User: The target is a DUF86 domain-containing protein: MKNDIVYIKHIIDSIEKIESYTDQLGKEGFIKSGLIQDAVIRNLEIIGEATKNISIEFRKEHQGIPWRNMAGLRDVLIHDYFGVDLEIVWNVVEKELSKVKIELIDLI

The starting antibody Fv, numbered sequentially along each chain, is: VH: QVQLQQPGTDLVKPGASVKLSCKASGYPITNLYNHWVKQRPGQGLEWIGNINPYNGRTNQNEKFKNKATLTVDKSSSTAYMHLSSLTSEDSAVYYCAINYDDDSYWGQGTTLTVSS VL: DIVMTQSQKFMSTSVGDRVSVTCKASQNVFNQVAWYQQKPGQSPKALIYSASNRLSGVPDRFTGSGSGTDFTLTISDVQSEDLTEYFCEQNFFLSTTFGGGTKLEIK

Folding the sequences together gives this model.
């Protein structure tokens, strides 16, 4: 609904911030930069929280979007900061976020 | 009722190509990704890829990147998978499937036989 | 990519028993695992989503558990119709892979 679009725009904005922070960086550079790691993780948490605020009806109508993965990012990252797996974070940044963004842009 | 209709069998020669179909009914096709899955006799399930029918974008298993091409025809509510350069390793049942409301809905599968 | 391994291809059990089918992911997939049942000549049927959530109409004897890399489908009080094949599936983001399958057999 109309409120759902606001949360989708927030998710897109956070993805774009992550893309900006990691532009030209590569996996090894990401693993060595605590500042970039913190900025990326914060934006993944924002994505997760915004996803949880999208209505169930909207998510059911667009089930190609990985809503559960996106919502789960916050729970994983917050639950176990000793267990944050930087390899998984980088995999999401490198392989998944741009694809998700493109799909979300079509919804606004 | 959500349904995915697939032809039951197809027989083709090595080196040829084939286009398998999956006709959707009982739901709006535009918002649900169509998945394709391969199962060789007596073996497990192998995900080939999916397609977003709204925009035609695909996500594919890299193993099938040069074997399978996924398309959708919105006007007929039909998803297609084109398989090229067929060999005996392509003989299998091919399912189409969607995920909806936490459940999955599968076609009955097309049995493809690649034989001289 | 993410490999899902079901180390036991065949497991023997009896009606009334408790059996556990295991699945291991090559990397952390959080709880993004589903379990499917496939009877001979039929399409797969989903039993469990998000590692532990039972789909509507699936009997209480089916229980999913685990997170991260190690996942288990447990069948308590095995019935004769349960003696068939089970697959795990990871659906982490936009890709998916299946385990190799585990066939439950009588004795």

Expert: All structures and outcomes here are computed predictions, untested by experiment.

User: If heavy p.Asp101Val + light p.Phe30Tyr were made, would binding suffer?

Expert: Yes, it is predicted to suffer, so the starting design remains the template. Heavy Asp101 in CDR-H3 forms a salt bridge with target Lys60, which valine cannot. Light Phe30 in CDR-L1 rests against target Val76 and Ile88, where a hydroxyl may be unwelcome. The variant has no reliable pose to separate these explanations.

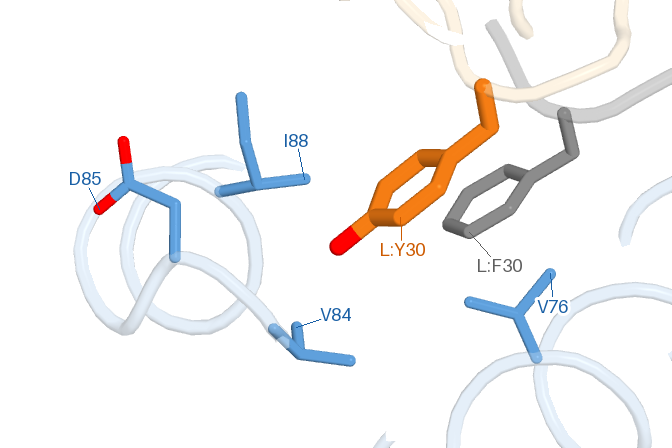
Light p.Phe30Tyr near target Val76 and Ile88, with the old side chain gray, the new orange and target residues blue. In every panel, a dashed line is a polar contact in that particular model; the text follows the consensus of the predictions, so the two can differ.

User: Is it true that heavy p.Asn31His + light p.Phe30Leu would leave binding unaffected?

Expert: No, predicted binding rises, and both substitutions join the template. In CDR-H1, heavy Asn31 only grazes the target, whereas histidine settles against target Glu61. Light Leu30 keeps target Val76 and trades Ile88 for Leu73, still a hydrophobic match. Either could be responsible.

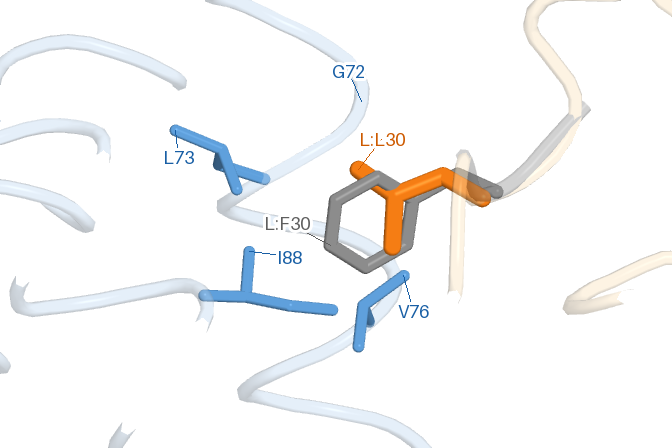
Light p.Phe30Leu near target Leu73, Val76 and Ile88.

User: Is light p.Gln32Glu + light p.Leu94Arg bad news for binding?

Expert: Yes, very bad news in the predictions, so the template stays. Light Gln32 in CDR-L1 hydrogen-bonds to target Asn69, and light Leu94 in CDR-L3 lies against target Pro66 and Lys99. No dependable pose emerges, but arginine might repel that lysine, and glutamate cannot donate a hydrogen bond.

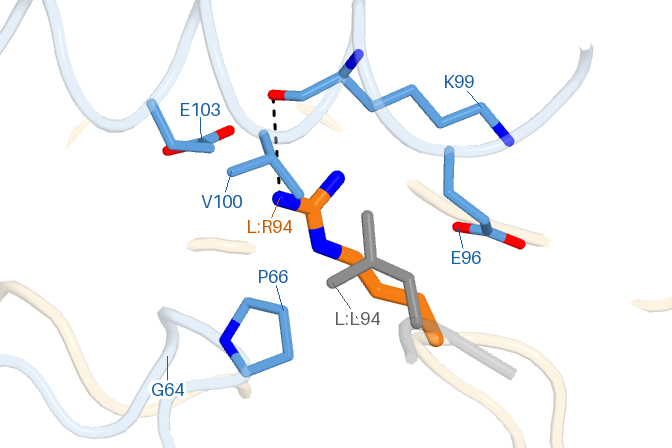
Light p.Leu94Arg near target Pro66 and Lys99.

User: Does binding get worse or better with heavy p.Asp101His + light p.Phe92Ile?

Expert: Much worse, by prediction, and the template stands. Histidine removes the charge that pairs with target Lys60, while isoleucine replaces a CDR-L3 ring touching target Ile88 and Val92. The pose is uncertain, but this second setback involving heavy Asp101 suggests the aspartate matters.

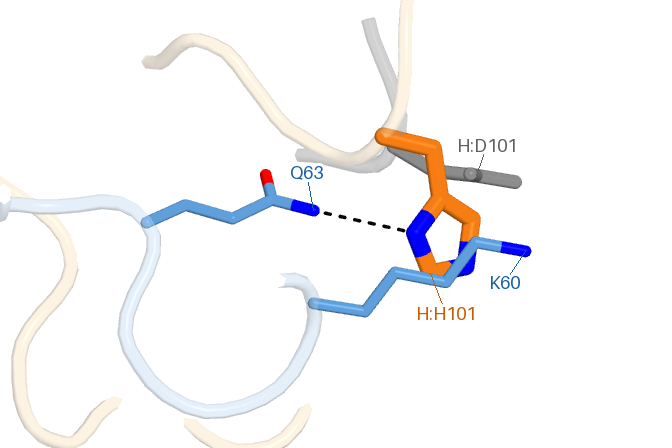
Heavy p.Asp101His near target Lys60 and Gln63.

User: Is complex formation favoured or disfavoured by heavy p.Tyr33Gln + heavy p.Asn59Gln?

Expert: Neither; predicted formation barely changes, so neither is kept. At heavy 33 in CDR-H1, glutamine retains tyrosine's contact with target Gly64 but loses its hydrogen bond to Glu103. Heavy 59 in CDR-H2 merely brushes target Lys99 either way. A new contact between heavy His31 and target His62 may compensate.

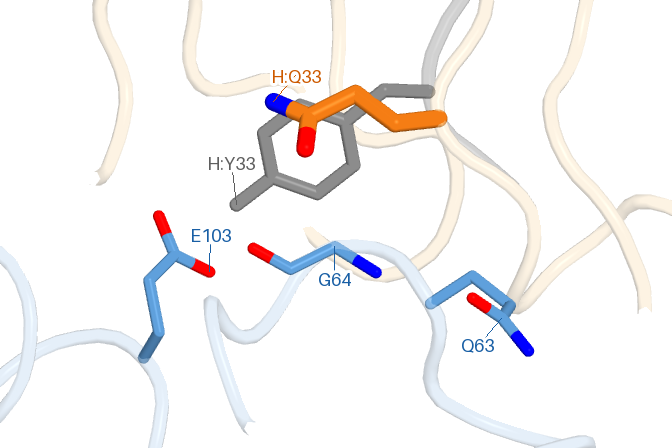
Heavy p.Tyr33Gln near target Gly64 and Glu103.

User: Is binding diminished in the heavy p.Tyr54Arg + heavy p.Arg57His variant?

Expert: No, predicted binding is about level, and the template is unchanged. Within CDR-H2, heavy Arg54 makes a salt bridge to target Asp106, which tyrosine only leaned on. Heavy His57 keeps target Ile102 but gives up salt bridges to Glu103 and Asp106. Gains and losses plausibly cancel on this acidic patch.

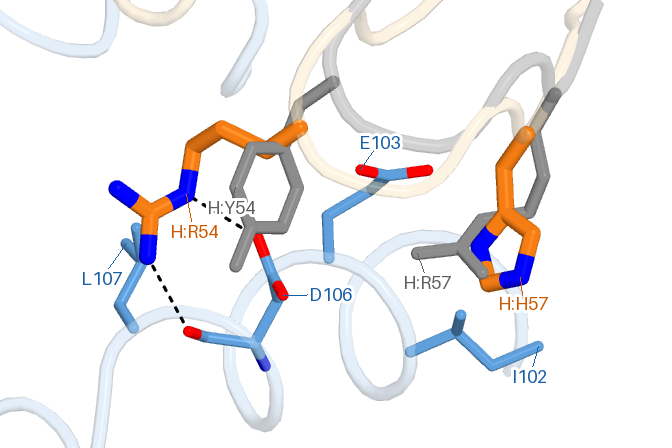
Heavy p.Tyr54Arg + heavy p.Arg57His near target Ile102, Glu103 and Asp106.

User: Would binding suffer if light p.Gln32Leu + light p.Leu94Asn were made?

Expert: No, it is expected to hold steady, and the template is retained. Light Leu32 exchanges the hydrogen bond to target Asn69 for contact with Arg68 and Asn69, so that bond seems dispensable. Light Asn94 loses leucine's snug fit against target Pro66 and Lys99, apparently at little cost.

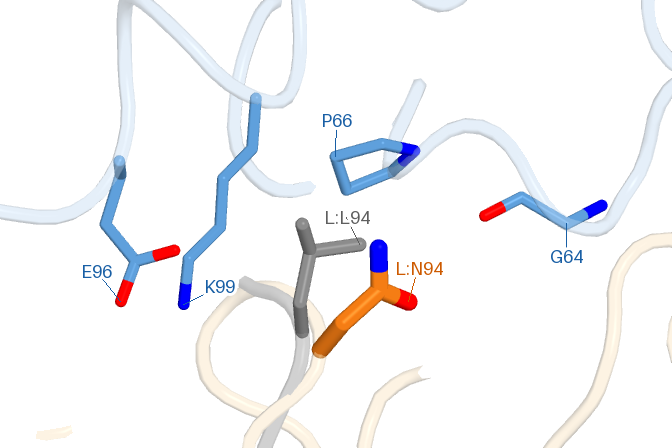
Light p.Leu94Asn near target Pro66 and Lys99.

User: Would heavy p.Asn55Tyr + light p.Leu94Lys leave binding unaffected?

Expert: No, predicted binding drops sharply, and both are discarded. Heavy Asn55 in CDR-H2 hydrogen-bonds to target Glu103 and Asp106, an arrangement bulky tyrosine may not reproduce. Light 94 again brings positive charge toward target Lys99. Without a trustworthy pose, both explanations remain inferences.

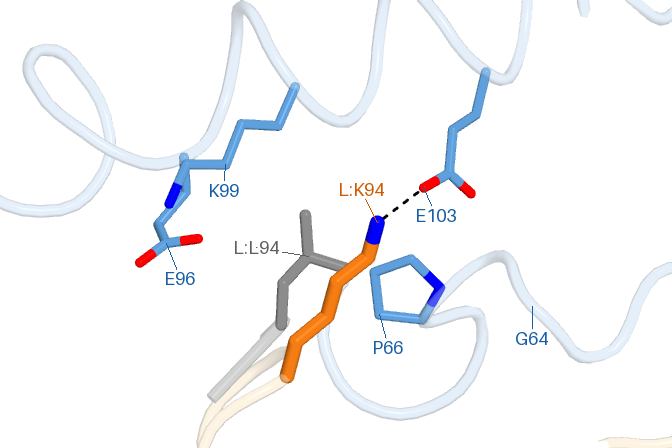
Light p.Leu94Lys near target Pro66, Glu96 and Lys99.

User: Is heavy p.Asn55Arg + heavy p.Tyr100Thr bad news for binding?

Expert: Yes, the predictions are worse, so the template stays. Heavy Arg55 bridges to target Asp106 but abandons Glu103, whereas asparagine holds both. In CDR-H3, heavy Thr100 touches target Gln63 without the earlier backbone hydrogen bond, and target Arg68 switches partners from heavy Asp102 to heavy Asp101.

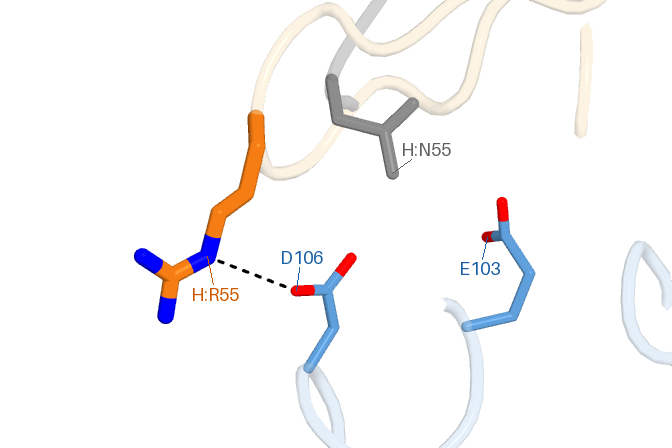
Heavy p.Asn55Arg near target Glu103 and Asp106.

User: Does binding get worse or better with heavy p.Tyr33Trp + heavy p.Asn99Asp?

Expert: Much better, by prediction, and both enter the template. Heavy Trp33 replaces tyrosine's hydrogen bond to target Glu103 with one to the Gly64 backbone, and lies against both residues. Glycine, lacking a side chain, probably lets the broad ring approach closely. Heavy 99 in CDR-H3 goes from skimming target Gln63 to no lasting contact, though it could help indirectly.

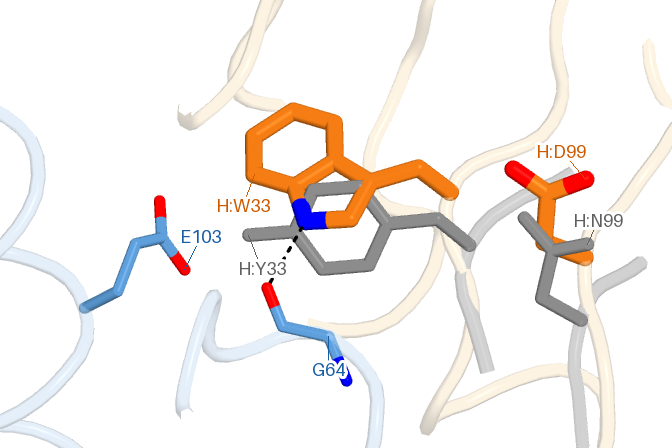
Heavy p.Tyr33Trp + heavy p.Asn99Asp with target Gly64 and Glu103.

User: Is complex formation favoured or disfavoured by heavy p.Asn55His + heavy p.Asn59Ser?

Expert: Disfavoured in the model, so neither is adopted. Heavy His55 bonds to target Glu103 but not Asp106, heavy Asn52 loses its own bond to that glutamate, and heavy Ser59 no longer reaches target Lys99. Compact asparagine at heavy 55 seems best suited to spanning both acids.

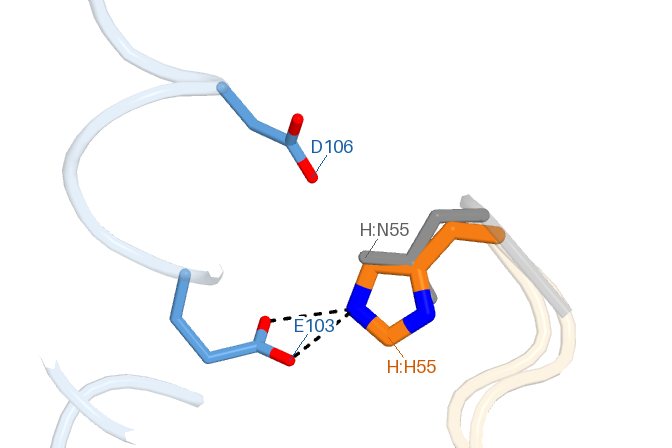
Heavy p.Asn55His near target Glu103 and Asp106.

User: Is binding diminished in the light p.Tyr49Phe + light p.Phe93Tyr variant?

Expert: Yes, greatly diminished in the predictions; the template stands. Framework position light 49 still touches target Arg68. In CDR-L3, however, light Phe93 nestles among target Pro66, Asn69, Leu73, Val92, Glu96 and Val100, and tyrosine keeps only Glu96. This largely hydrophobic pocket probably cannot accommodate the hydroxyl.

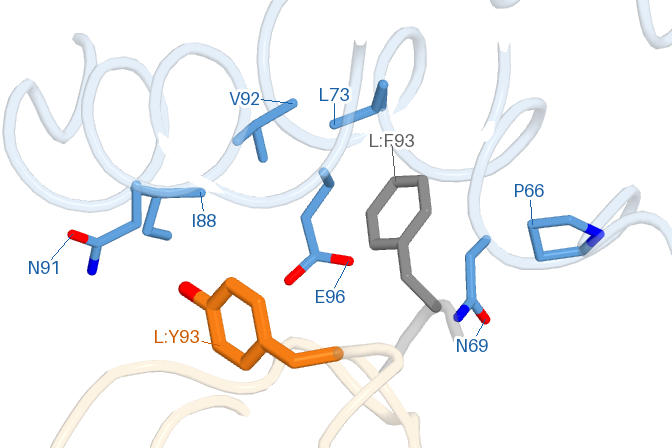
Light p.Phe93Tyr near target Pro66, Leu73, Val92 and Glu96.

User: If heavy p.Asp102Glu + light p.Ser50Trp were made, would binding suffer?

Expert: Yes, predicted binding suffers, and both are dropped. Heavy Asp102 in CDR-H3 pairs with target Arg68, but the longer glutamate finds no stable partner. In CDR-L2, tryptophan presses on that arginine where serine hardly reached, and light Tyr49 loses it. The new contact apparently cannot replace the salt bridge.

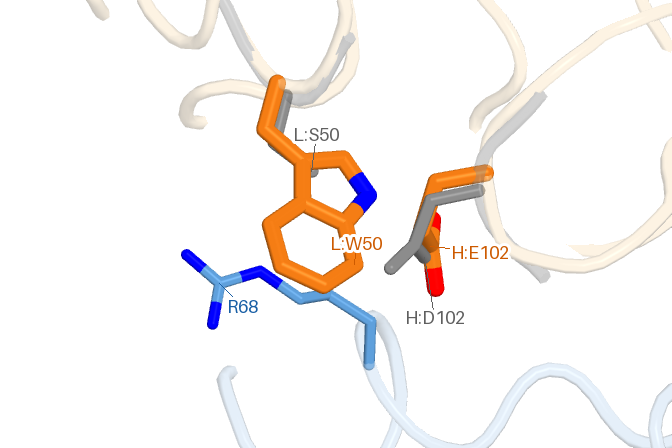
Light p.Ser50Trp + heavy p.Asp102Glu around target Arg68.

User: Is it true that light p.Asn28Asp + light p.Leu94Phe would leave binding unaffected?

Expert: No, predicted binding rises, and the template takes both. Light 28 in CDR-L1 touches target Ile88 before and after. Light Phe94 keeps target Pro66 and Lys99 and adds Val100 and Glu103. Its larger uncharged surface is the likelier contributor, though it is not tried alone.

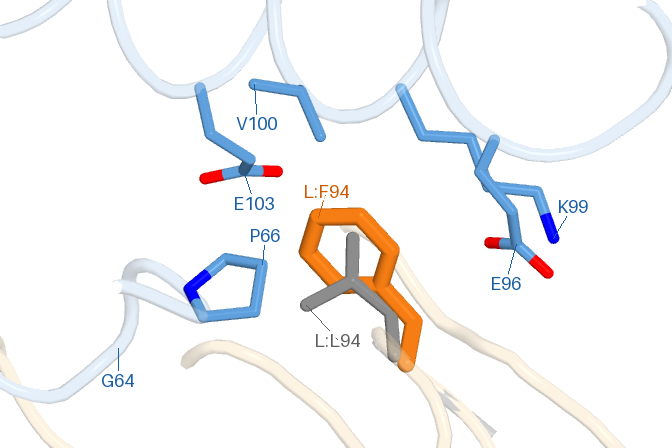
Light p.Leu94Phe near target Pro66, Lys99, Val100 and Glu103.

User: Is heavy p.Asn52Leu + heavy p.Tyr100Lys bad news for binding?

Expert: No, it is predicted to be good news, and both are carried forward. In CDR-H2, heavy Leu52 swaps a hydrogen bond to target Glu103 for contact with Gly64, while heavy Lys100 loosens tyrosine's contact with target Gln63. Heavy Tyr54 gains target Leu107 and a bond to the Asp106 backbone. Other contacts disappear, so the improvement is only partly explained.

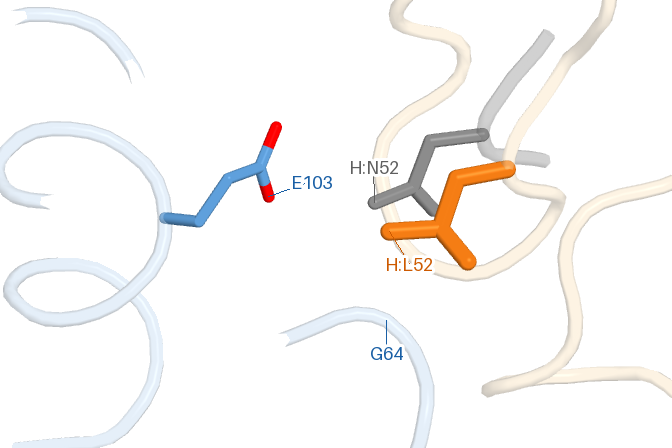
Heavy p.Asn52Leu near target Gly64 and Glu103.

User: Does binding get worse or better with heavy p.Asn59Gln + light p.Tyr49Ser?

Expert: Most likely neither, by prediction, so the template stays. Heavy Asn59 and light Tyr49 only graze target Lys99 and Arg68, respectively, and their replacements make no persistent contact. Both positions now look peripheral.

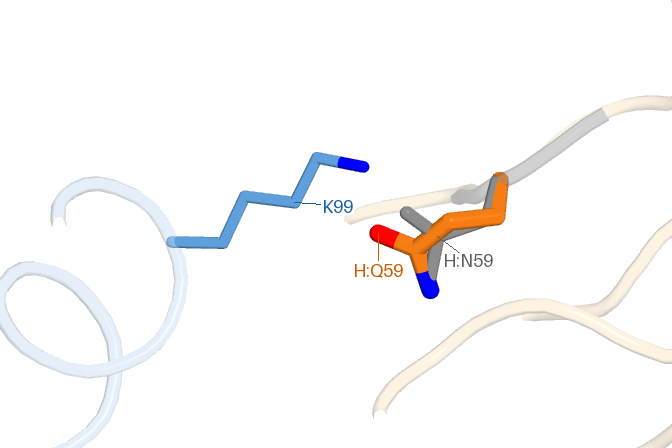
Heavy p.Asn59Gln near target Lys99.

User: Which design is best overall, and what does this target want?

Expert: The best is the current template, predicted to bind far better than the start: VH: QVQLQQPGTDLVKPGASVKLSCKASGYPITHLWNHWVKQRPGQGLEWIGNILPYNGRTNQNEKFKNKATLTVDKSSSTAYMHLSSLTSEDSAVYYCAIDKDDDSYWGQGTTLTVSS VL: DIVMTQSQKFMSTSVGDRVSVTCKASQDVLNQVAWYQQKPGQSPKALIYSASNRLSGVPDRFTGSGSGTDFTLTISDVQSEDLTEYFCEQNFFFSTTFGGGTKLEIK

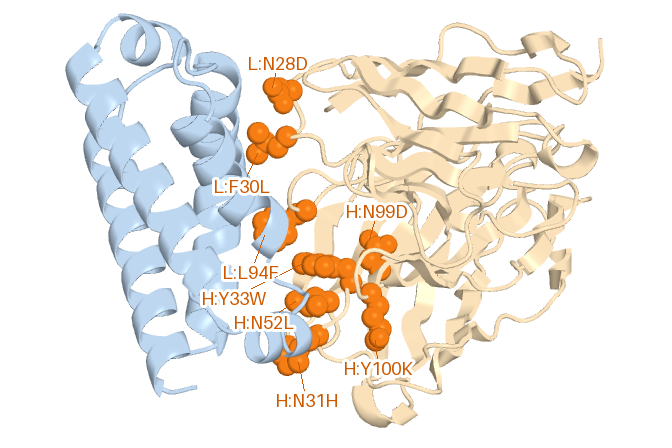
The whole final complex, target pale blue and binder pale orange, with side chains that differ from the start as orange spheres.

It carries heavy His31, Trp33, Leu52, Asp99 and Lys100, and light Asp28, Leu30 and Phe94. Substitutions come in pairs, so individual credit is tentative.

The predictions favor hydrophobic side chains on the light chain: Phe93 in the pocket around target Pro66, Val92 and Val100, Phe94 beside it, and Leu30 against target Leu73 and Ile88. On the heavy chain, they favor Trp33 and Leu52 over target Gly64, Asn55 and Arg57 facing target Glu103 and Asp106, Asp101 bonding to target Gln63, and Asp102 pairing with target Arg68.

They argue against an added hydroxyl at light 93 and perhaps light 30, positive charge at light 94, larger residues at heavy 55, and replacing the aspartates at heavy 101 and 102.